Mutating a minibinder against a YbjN domain-containing protein

The target was the YbjN domain-containing protein from Sandarakinorhabdus cyanobacteriorum.

Target sequence: MREVGYRAELAQDDLIKSGAGGLSFQITVFAGHSIQCWLGIGPTEPDDFSDTDVFAFNKKYRFAKSYVRIGDTGIRSIMLEQDFLFDVTLPDAAVKIREILDIWERSSAYLKTAMRNPALLQDETPKAE

Starting binder sequence: EEEEEDDSVTITITLVDDDGDPTTFTITIDEDDDDFGDAVEAAAEKLLSKLKGGDDEARRLKIIAAEAFIELMKIARNFENQ

Backbone model:
Amino acid sequence: MREVGYRAELAQDDLIKSGAGGLSFQITVFAGHSIQCWLGIGPTEPDDFSDTDVFAFNKKYRFAKSYVRIGDTGIRSIMLEQDFLFDVTLPDAAVKIREILDIWERSSAYLKTAMRNPALLQDETPKAE
Amino acid sequence: EEEEEDDSVTITITLVDDDGDPTTFTITIDEDDDDFGDAVEAAAEKLLSKLKGGDDEARRLKIIAAEAFIELMKIARNFENQ
Repeated sequence: MREVGYRAELAQDDLIKSGAGGLSFQITVFAGHSIQCWLGIGPTEPDDFSDTDVFAFNKKYRFAKSYVRIGDTGIRSIMLEQDFLFDVTLPDAAVKIREILDIWERSSAYLKTAMRNPALLQDETPKAE
Repeated sequence: EEEEEDDSVTITITLVDDDGDPTTFTITIDEDDDDFGDAVEAAAEKLLSKLKGGDDEARRLKIIAAEAFIELMKIARNFENQ
């Protein structure tokens, strides 16, 4: 069996320290009370899902939050974050995880759709003048 | 061989136990790798192999994390393909 092209790293203060570019997904499972899901997409240019687009996304999709992160090297990334109540001690915990990830998939797909076509978020059709 | 980082997918899973101690796994997989599915399965098996021993709650948490990892990789692949 060849070595797998991955490695485990300690996250500093629960923050992702990934390189520039690509797609980053993270789940943090707090055994007694919650799961936090987040992702980061970068690099992005300021007009390639602007701060206004991020604001519009949050206005339309109330259950997850999006924000801009500027990394130490100036790389701009778009983040999406969603938290869920979760208790690993309950008999249905495995079912809950699947439900949580189903919801998270919809949230991440909505962000991807909005990033591909931000005009849908702005939805301000120019008024005929 | 061009080095384009746009194709990589990084998955991080952090498990925080009852004492508040985190264990973090970070896996970066090159999406254009023909072995993407095999890399995902190998990472999931490595995560599952760390479930041996421990009390029932720690074992349940690790099983749940492994299932979540597999589903999250499917989500990430779908995200990249759209």

All structures and effects on binding were inferred from computed predictions, and none was measured.

The first mutant combined T12Q, in the binder's first strand, with Q82K at its C terminus. The starting design had no reliable placement on the target, so none of its residues had contacts to assign. The binder bearing this pair was predicted to engage the target less tightly than the start. Its own placement was also uncertain, leaving the decline unexplained.

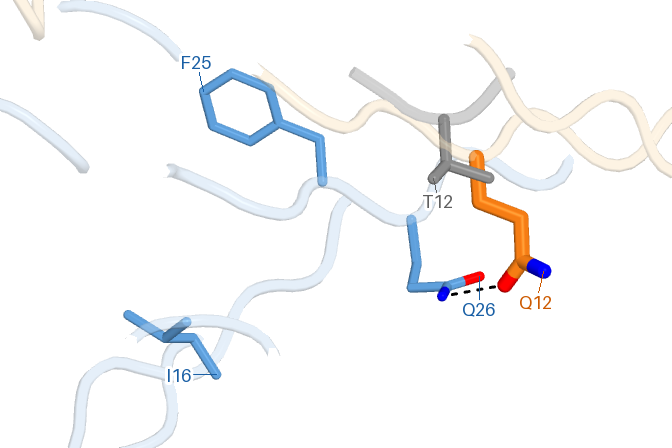
Binder mutation T12Q with target I16, F25 and Q26, showing the old side chain in gray, the new one in orange and the target's residues in blue. Dashes in these pictures mark polar contacts in a single prediction; the text goes by what most predictions agree on, which may be fewer bonds.

V16W put a large aromatic in the binder's first strand, while E71M removed a charge from its second helix. For predicted binding, the combination was detrimental. No dependable pose emerged, and the starting sequence remained the best design so far.

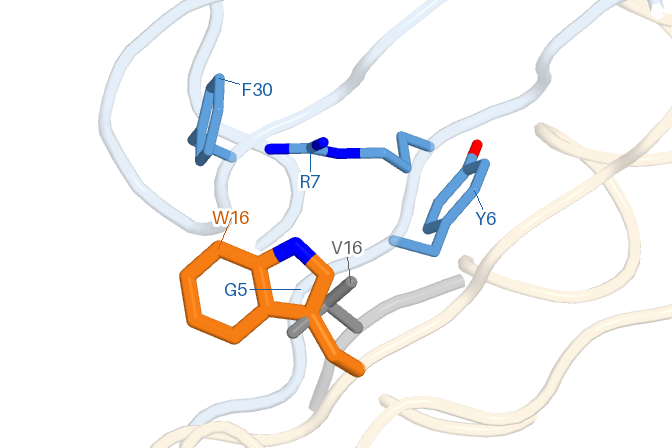
Binder V16W with target G5, Y6, R7 and F30, the old binder superimposed on the new pose.

T24Y and L72W added aromatic rings to the binder's second strand and second helix. If they were made, binding would probably be compromised relative to the start. The extra hydrophobic surface did not settle the binder on a site.

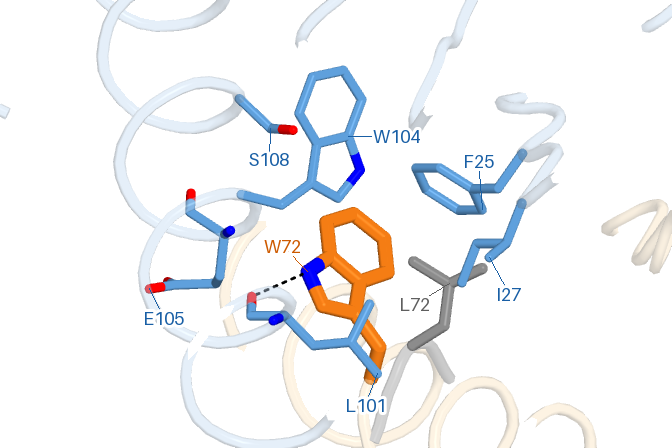
Binder L72W with target F25, I27, L101 and W104.

V16W returned, now with A68H replacing a small side chain in the binder's second helix. This mutant was expected to hold the target less tightly than the start, and it too lacked a clear pose. Both tryptophan mutants at binder position 16 had fared worse, although neither isolated that mutation.

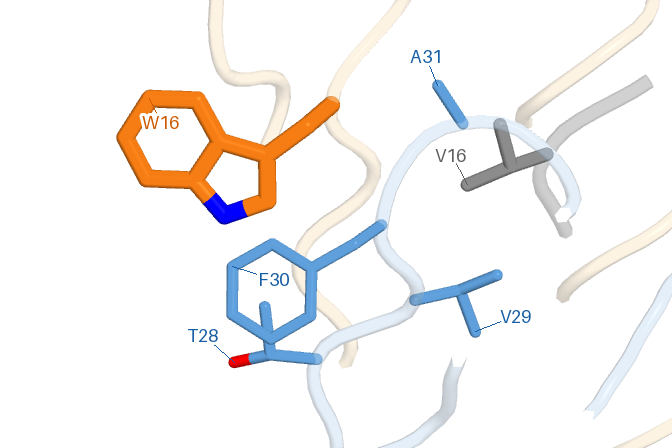
Binder V16W with target T28, V29, F30 and A31, the old binder superimposed on the new pose.

T12V exchanged a hydroxyl for a methyl in the binder's first strand, and R60Q neutralized a charge in its second helix. The computed effect on binding was detrimental. With the docking still unresolved, the loss could not be traced to an interaction.

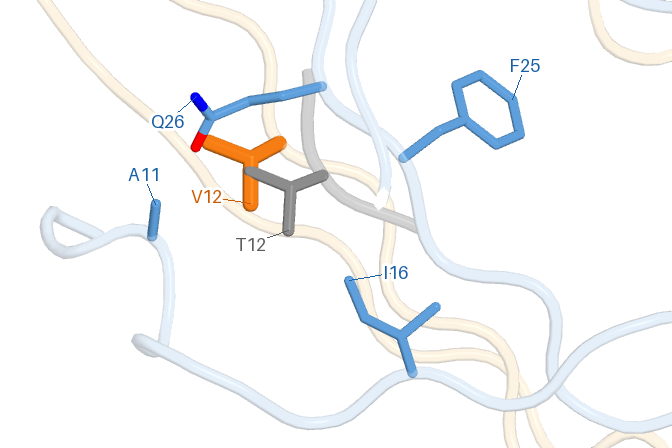
Binder T12V with target A11, I16, F25 and Q26.

E57D and L72R both fell in the binder's second helix, shortening an acid and replacing a hydrophobic residue with a charged one. Making them would probably weaken binding compared with the start. Arginine is costly to bury, but the model was too uncertain to show whether that mattered here.

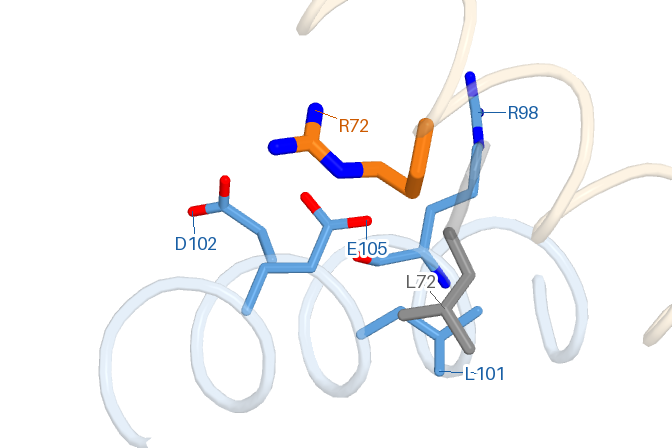
Binder L72R with target R98, L101, D102 and E105, the old binder superimposed on the new pose.

In the same helix, R60E reversed a charge and A76K introduced one. The resulting binder was predicted to engage less tightly than the start, again without a trustworthy interface to explain why.

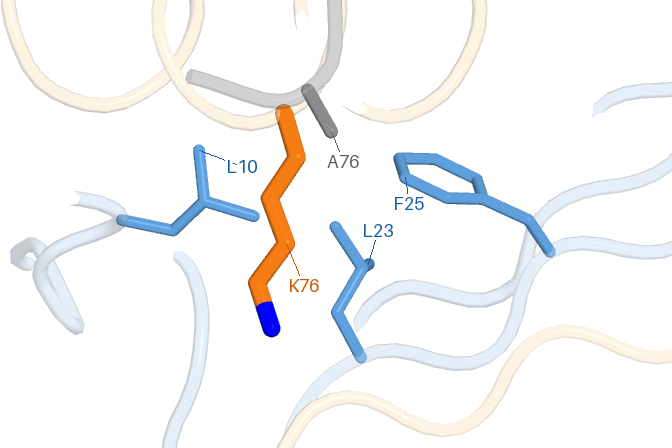
Binder A76K with target L10, L23 and F25.

L15S and V16T made neighboring residues in the binder's first strand more polar. For modelled binding, this was detrimental. Losing hydrophobic surface might have affected either the fold or the interface, and the poorly defined complex could not distinguish them.

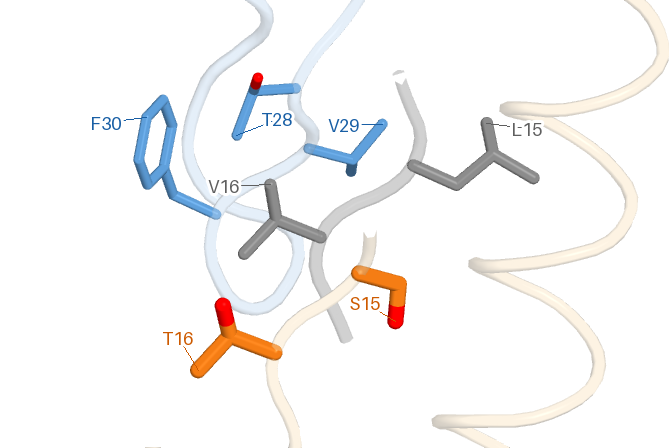
Binder V16T and L15S with target T28, V29 and F30.

D6L, in the binder's N-terminal loop, and A68M, in its second helix, both added hydrophobic surface. If they were made, binding would probably be about unchanged. This mutant did have interpretable contacts: binder L6 rested against target G22 and L23, and binder M68 reached target I27, V29, I97 and L101. Methionine seemed chemically suited to that nonpolar patch, but the pair brought no clear gain and was not carried forward.

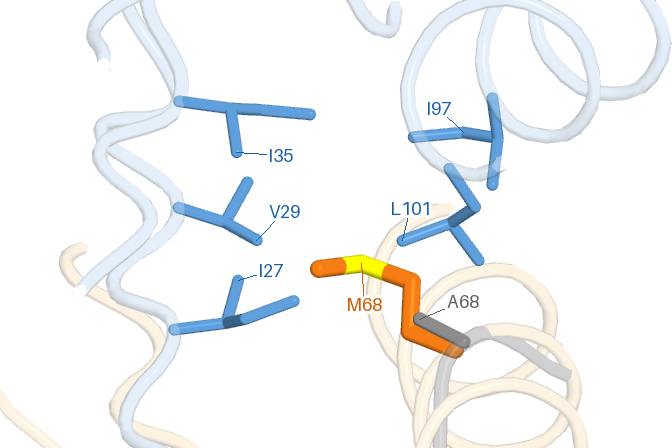
Binder A68M with target I27, V29, I35, I97 and L101.

I11R placed a charge in the binder's first strand, together with L61Y in its second helix. The binder bearing them was expected to engage less tightly than the start. Its position on the target was undetermined, so contacts offered no explanation.

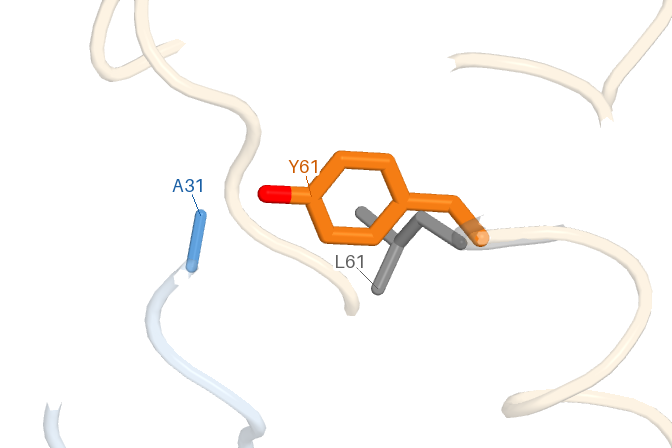
Binder L61Y with target A31, the old binder superimposed on the new pose.

A42M and A76M replaced an alanine in each binder helix with a long, flexible side chain. The pair was detrimental to predicted binding and produced no convincing pose. The start was still the best design so far.

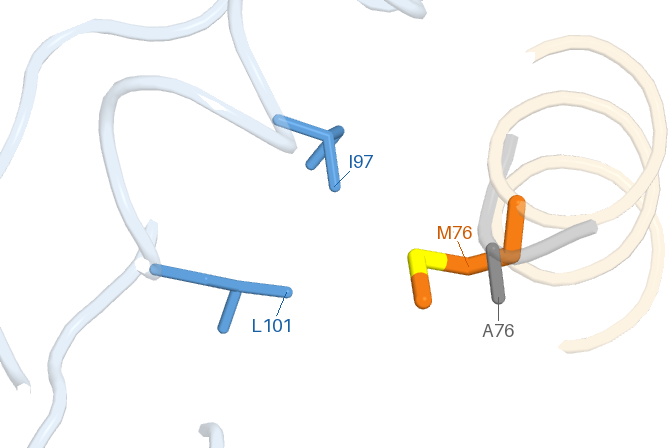
Binder A76M with target I97 and L101, the old binder superimposed on the new pose.

I11V trimmed a side chain in the binder's first strand, and D18K reversed a charge in the following loop. If these were made, binding would probably be greatly improved, and this mutant became the best design so far. It had a well-defined pose, yet binder V11 only grazed target F25, and binder K18 only grazed target A31. Such light contacts did not explain so large a gain. Valine may have let the strand seat better, or lysine may have eased repulsion within a very acidic loop, but the two were never separated. Both were carried forward.

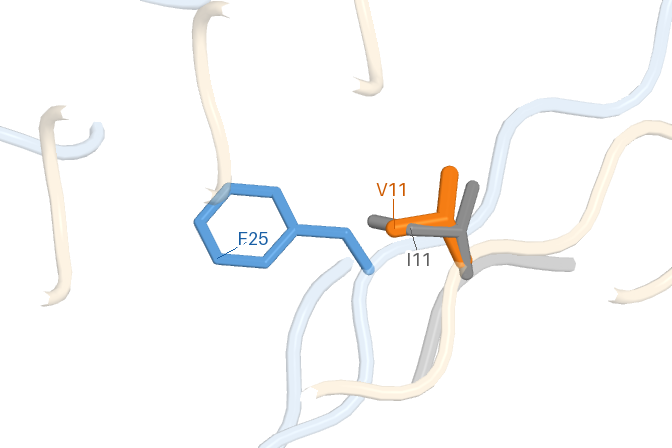
Binder I11V with target F25.

On that background came A39K and E71F. Binder A39, in the first helix, had no consistent contact with the target, while binder E71, in the second, lay against target L101. This mutant was predicted to engage far less tightly than the best design so far. Binder K39 stayed out of contact, and F71 met target L101 and D102. Elsewhere, binder V9 lost target L23, binder L72 lost target Q26, and binder Q82 lost its backbone hydrogen bond to target K112. The bulky ring may have disturbed the seating of the binder, though the lysine could also have contributed.

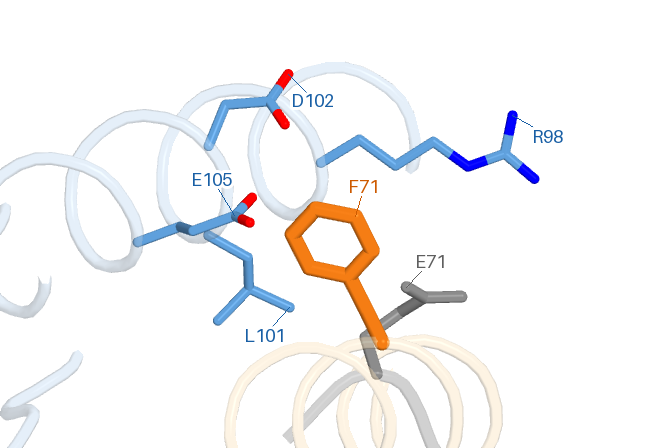
Binder E71F with target R98, L101, D102 and E105.

L72M was paired with Q82N. Binder L72 sat against target F25, Q26 and I27, while the terminal Q82 leaned on target K112 and made backbone hydrogen bonds to K112 and R116. For predicted binding, the pair was essentially neutral, and it was not kept. Binder M72 retained target F25 and I27, gave up Q26 and reached C37 and W104. Binder N82 kept both hydrogen bonds but lost the packing. Methionine apparently traded one set of contacts for a comparable one, and backbone bonds would be expected to tolerate a shorter side chain.

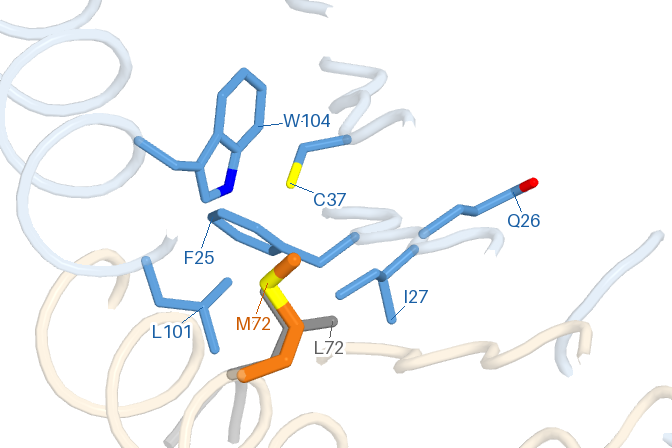
Binder L72M with target F25, Q26, I27, C37 and W104.

V11S and V16Y both altered the binder's first strand. V11 had brushed target F25, whereas V16 paired its backbone with target V29 and A31 and rested on F30. Making both would probably compromise binding severely. The binder no longer had a reliable pose, which suggested that the strand pairing was sensitive to these side chains. Every mutant at binder position 16, whether tryptophan, threonine or tyrosine, had fared worse, as had both with polar residues at position 11, but each carried a second mutation.

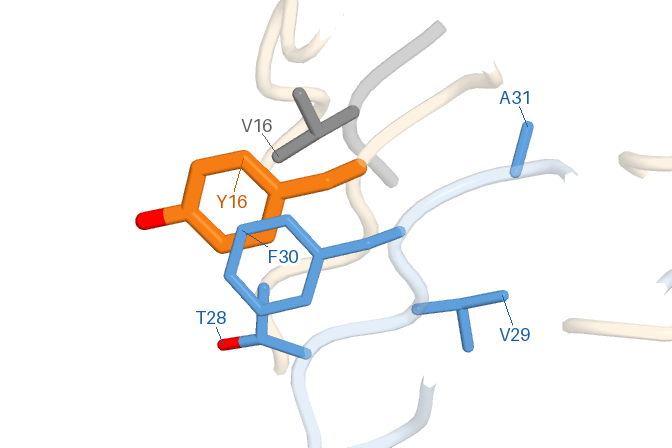
Binder V16Y with target T28, V29, F30 and A31, the mutant superimposed on the earlier design's pose.

D33N changed a binder loop residue with no persistent target contact, and I75M changed a second-helix residue nestled against target F25, L101 and E105. The mutant was computed to engage far less tightly than the best design so far. Binder N33 remained out of contact, and M75 kept only target E105. The pose shifted: binder L72 gained target L101 but lost Q26, while binder V9 and A68 lost target L23 and I97, respectively. Flexible methionine perhaps could not reproduce the compact, branched fit of isoleucine.

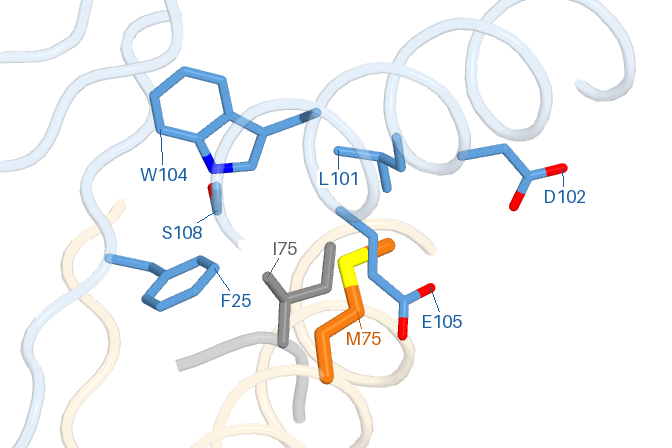
Binder I75M with target F25, L101, W104 and E105.

I75V shortened that same interface residue, alongside A39R at the binder's noncontacting first-helix position. The predicted effect was strongly detrimental. Binder R39 found no steady partner, and V75 touched only target E105, although binder E71 picked up target R98. Valine preserved the branching but presumably lacked the reach. With both replacements losing the same hydrophobic contacts, binder position 75 was the likelier cause in each pair.

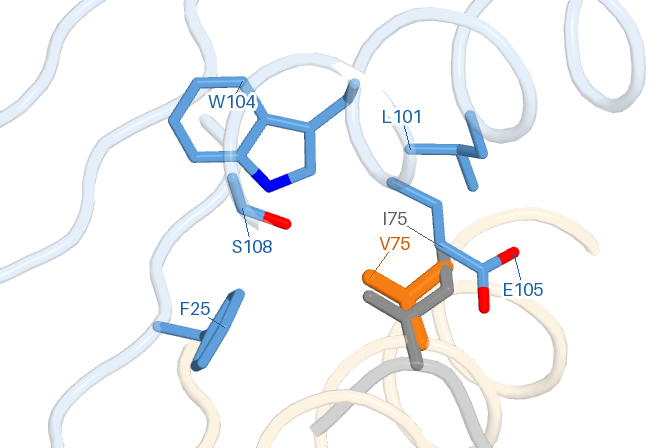
Binder I75V with target F25, L101, W104 and E105.

L15V shortened a binder strand residue that lay against target V29, and E80V removed a second-helix charge that only skimmed target L23 and K112. If they were made, binding would probably be improved, and both joined the best design so far. Binder V15 now only grazed target V29, and V80 remained at the margin of target L23 and K112. Elsewhere, binder L61 gained target A31 and binder F79 gained target L39. Meanwhile binder I75 lost target F25, and binder Q82 lost both its packing and its hydrogen bond with target K112, so those contacts appeared dispensable. The benefit may have come from a resettling of the helix, with neither mutation creditable alone.

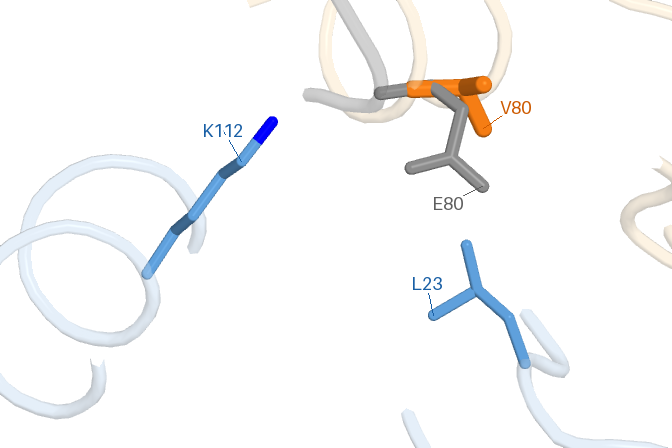
Binder E80V with target L23 and K112.

E67M and E71F removed two acids from the binder's second helix. E67 had made glancing contact with target A94 and R98, and E71 lay on target L101. The binder bearing both mutations was predicted to engage far less tightly than the best design so far. Binder M67 settled against target A94, and F71 against target R98, L101 and D102, but binder F79 lost target L39. E71F had now accompanied a large decline with two different partners. A plausible reading was that the ring suited this charged rim poorly, adding local contacts at the expense of the fit farther along the helix.

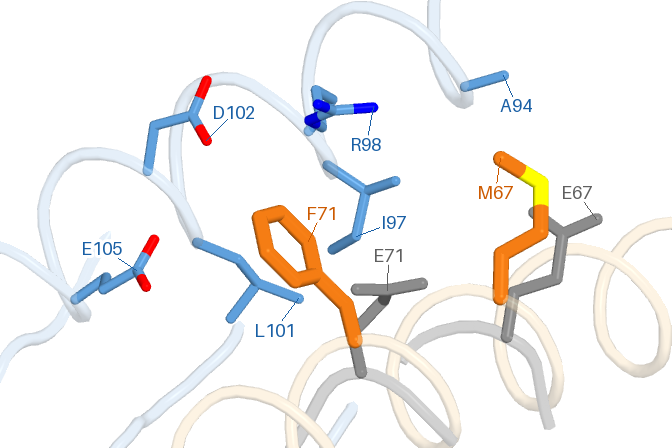
Binder E71F and E67M with target A94, R98, L101 and D102.

The best design overall carried I11V, L15V, D18K and E80V. It had a confidently modelled interface and was predicted to bind far better than the start.

Final binder sequence: EEEEEDDSVTVTITVVDKDGDPTTFTITIDEDDDDFGDAVEAAAEKLLSKLKGGDDEARRLKIIAAEAFIELMKIARNFVNQ

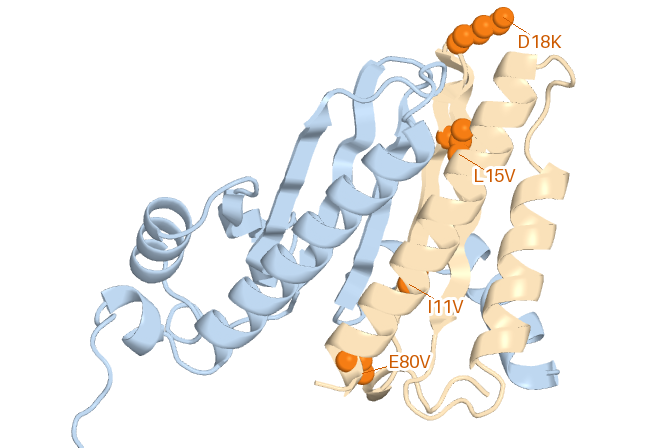
The whole final complex, with the target in pale blue, the binder in pale orange and the side chains that differ from the start as orange spheres.

The predictions favored a binder that paired one strand with the target's strand and covered the neighboring hydrophobic surface with a helix. Binder T10, T12, T14 and V16 made a ladder of backbone hydrogen bonds to target L23, F25, I27, V29 and A31, while also meeting target S24, Q26, T28 and F30, respectively. Compact, beta-branched side chains suited this strand, including binder V9 and I13 and the valines at 11 and 15.

Along the helix, the favored side chains were mostly hydrophobic. Binder L61 and I64 lay around target V88, binder A68 on target I97, binder L72 and A76 on target F25, and binder I75 on target L101 and E105. The ring of binder F79 reached target L23, F25 and L39. Polar residues flanked this surface, with binder R60 hydrogen bonding to the backbone of target V88 and L90, and binder N78 to target E105.

Allowing for the mutations having come in pairs, the predictions favored keeping valine at binder position 16, glutamate at 71 and isoleucine at 75, with leucine or methionine at 72 and with K18 and V80 at the margins. They argued against polar residues at 11, large aromatics at 16 or 71, and a shorter or more flexible side chain at 75. Modest mutations at the edge of the interface served predicted binding better than added bulk.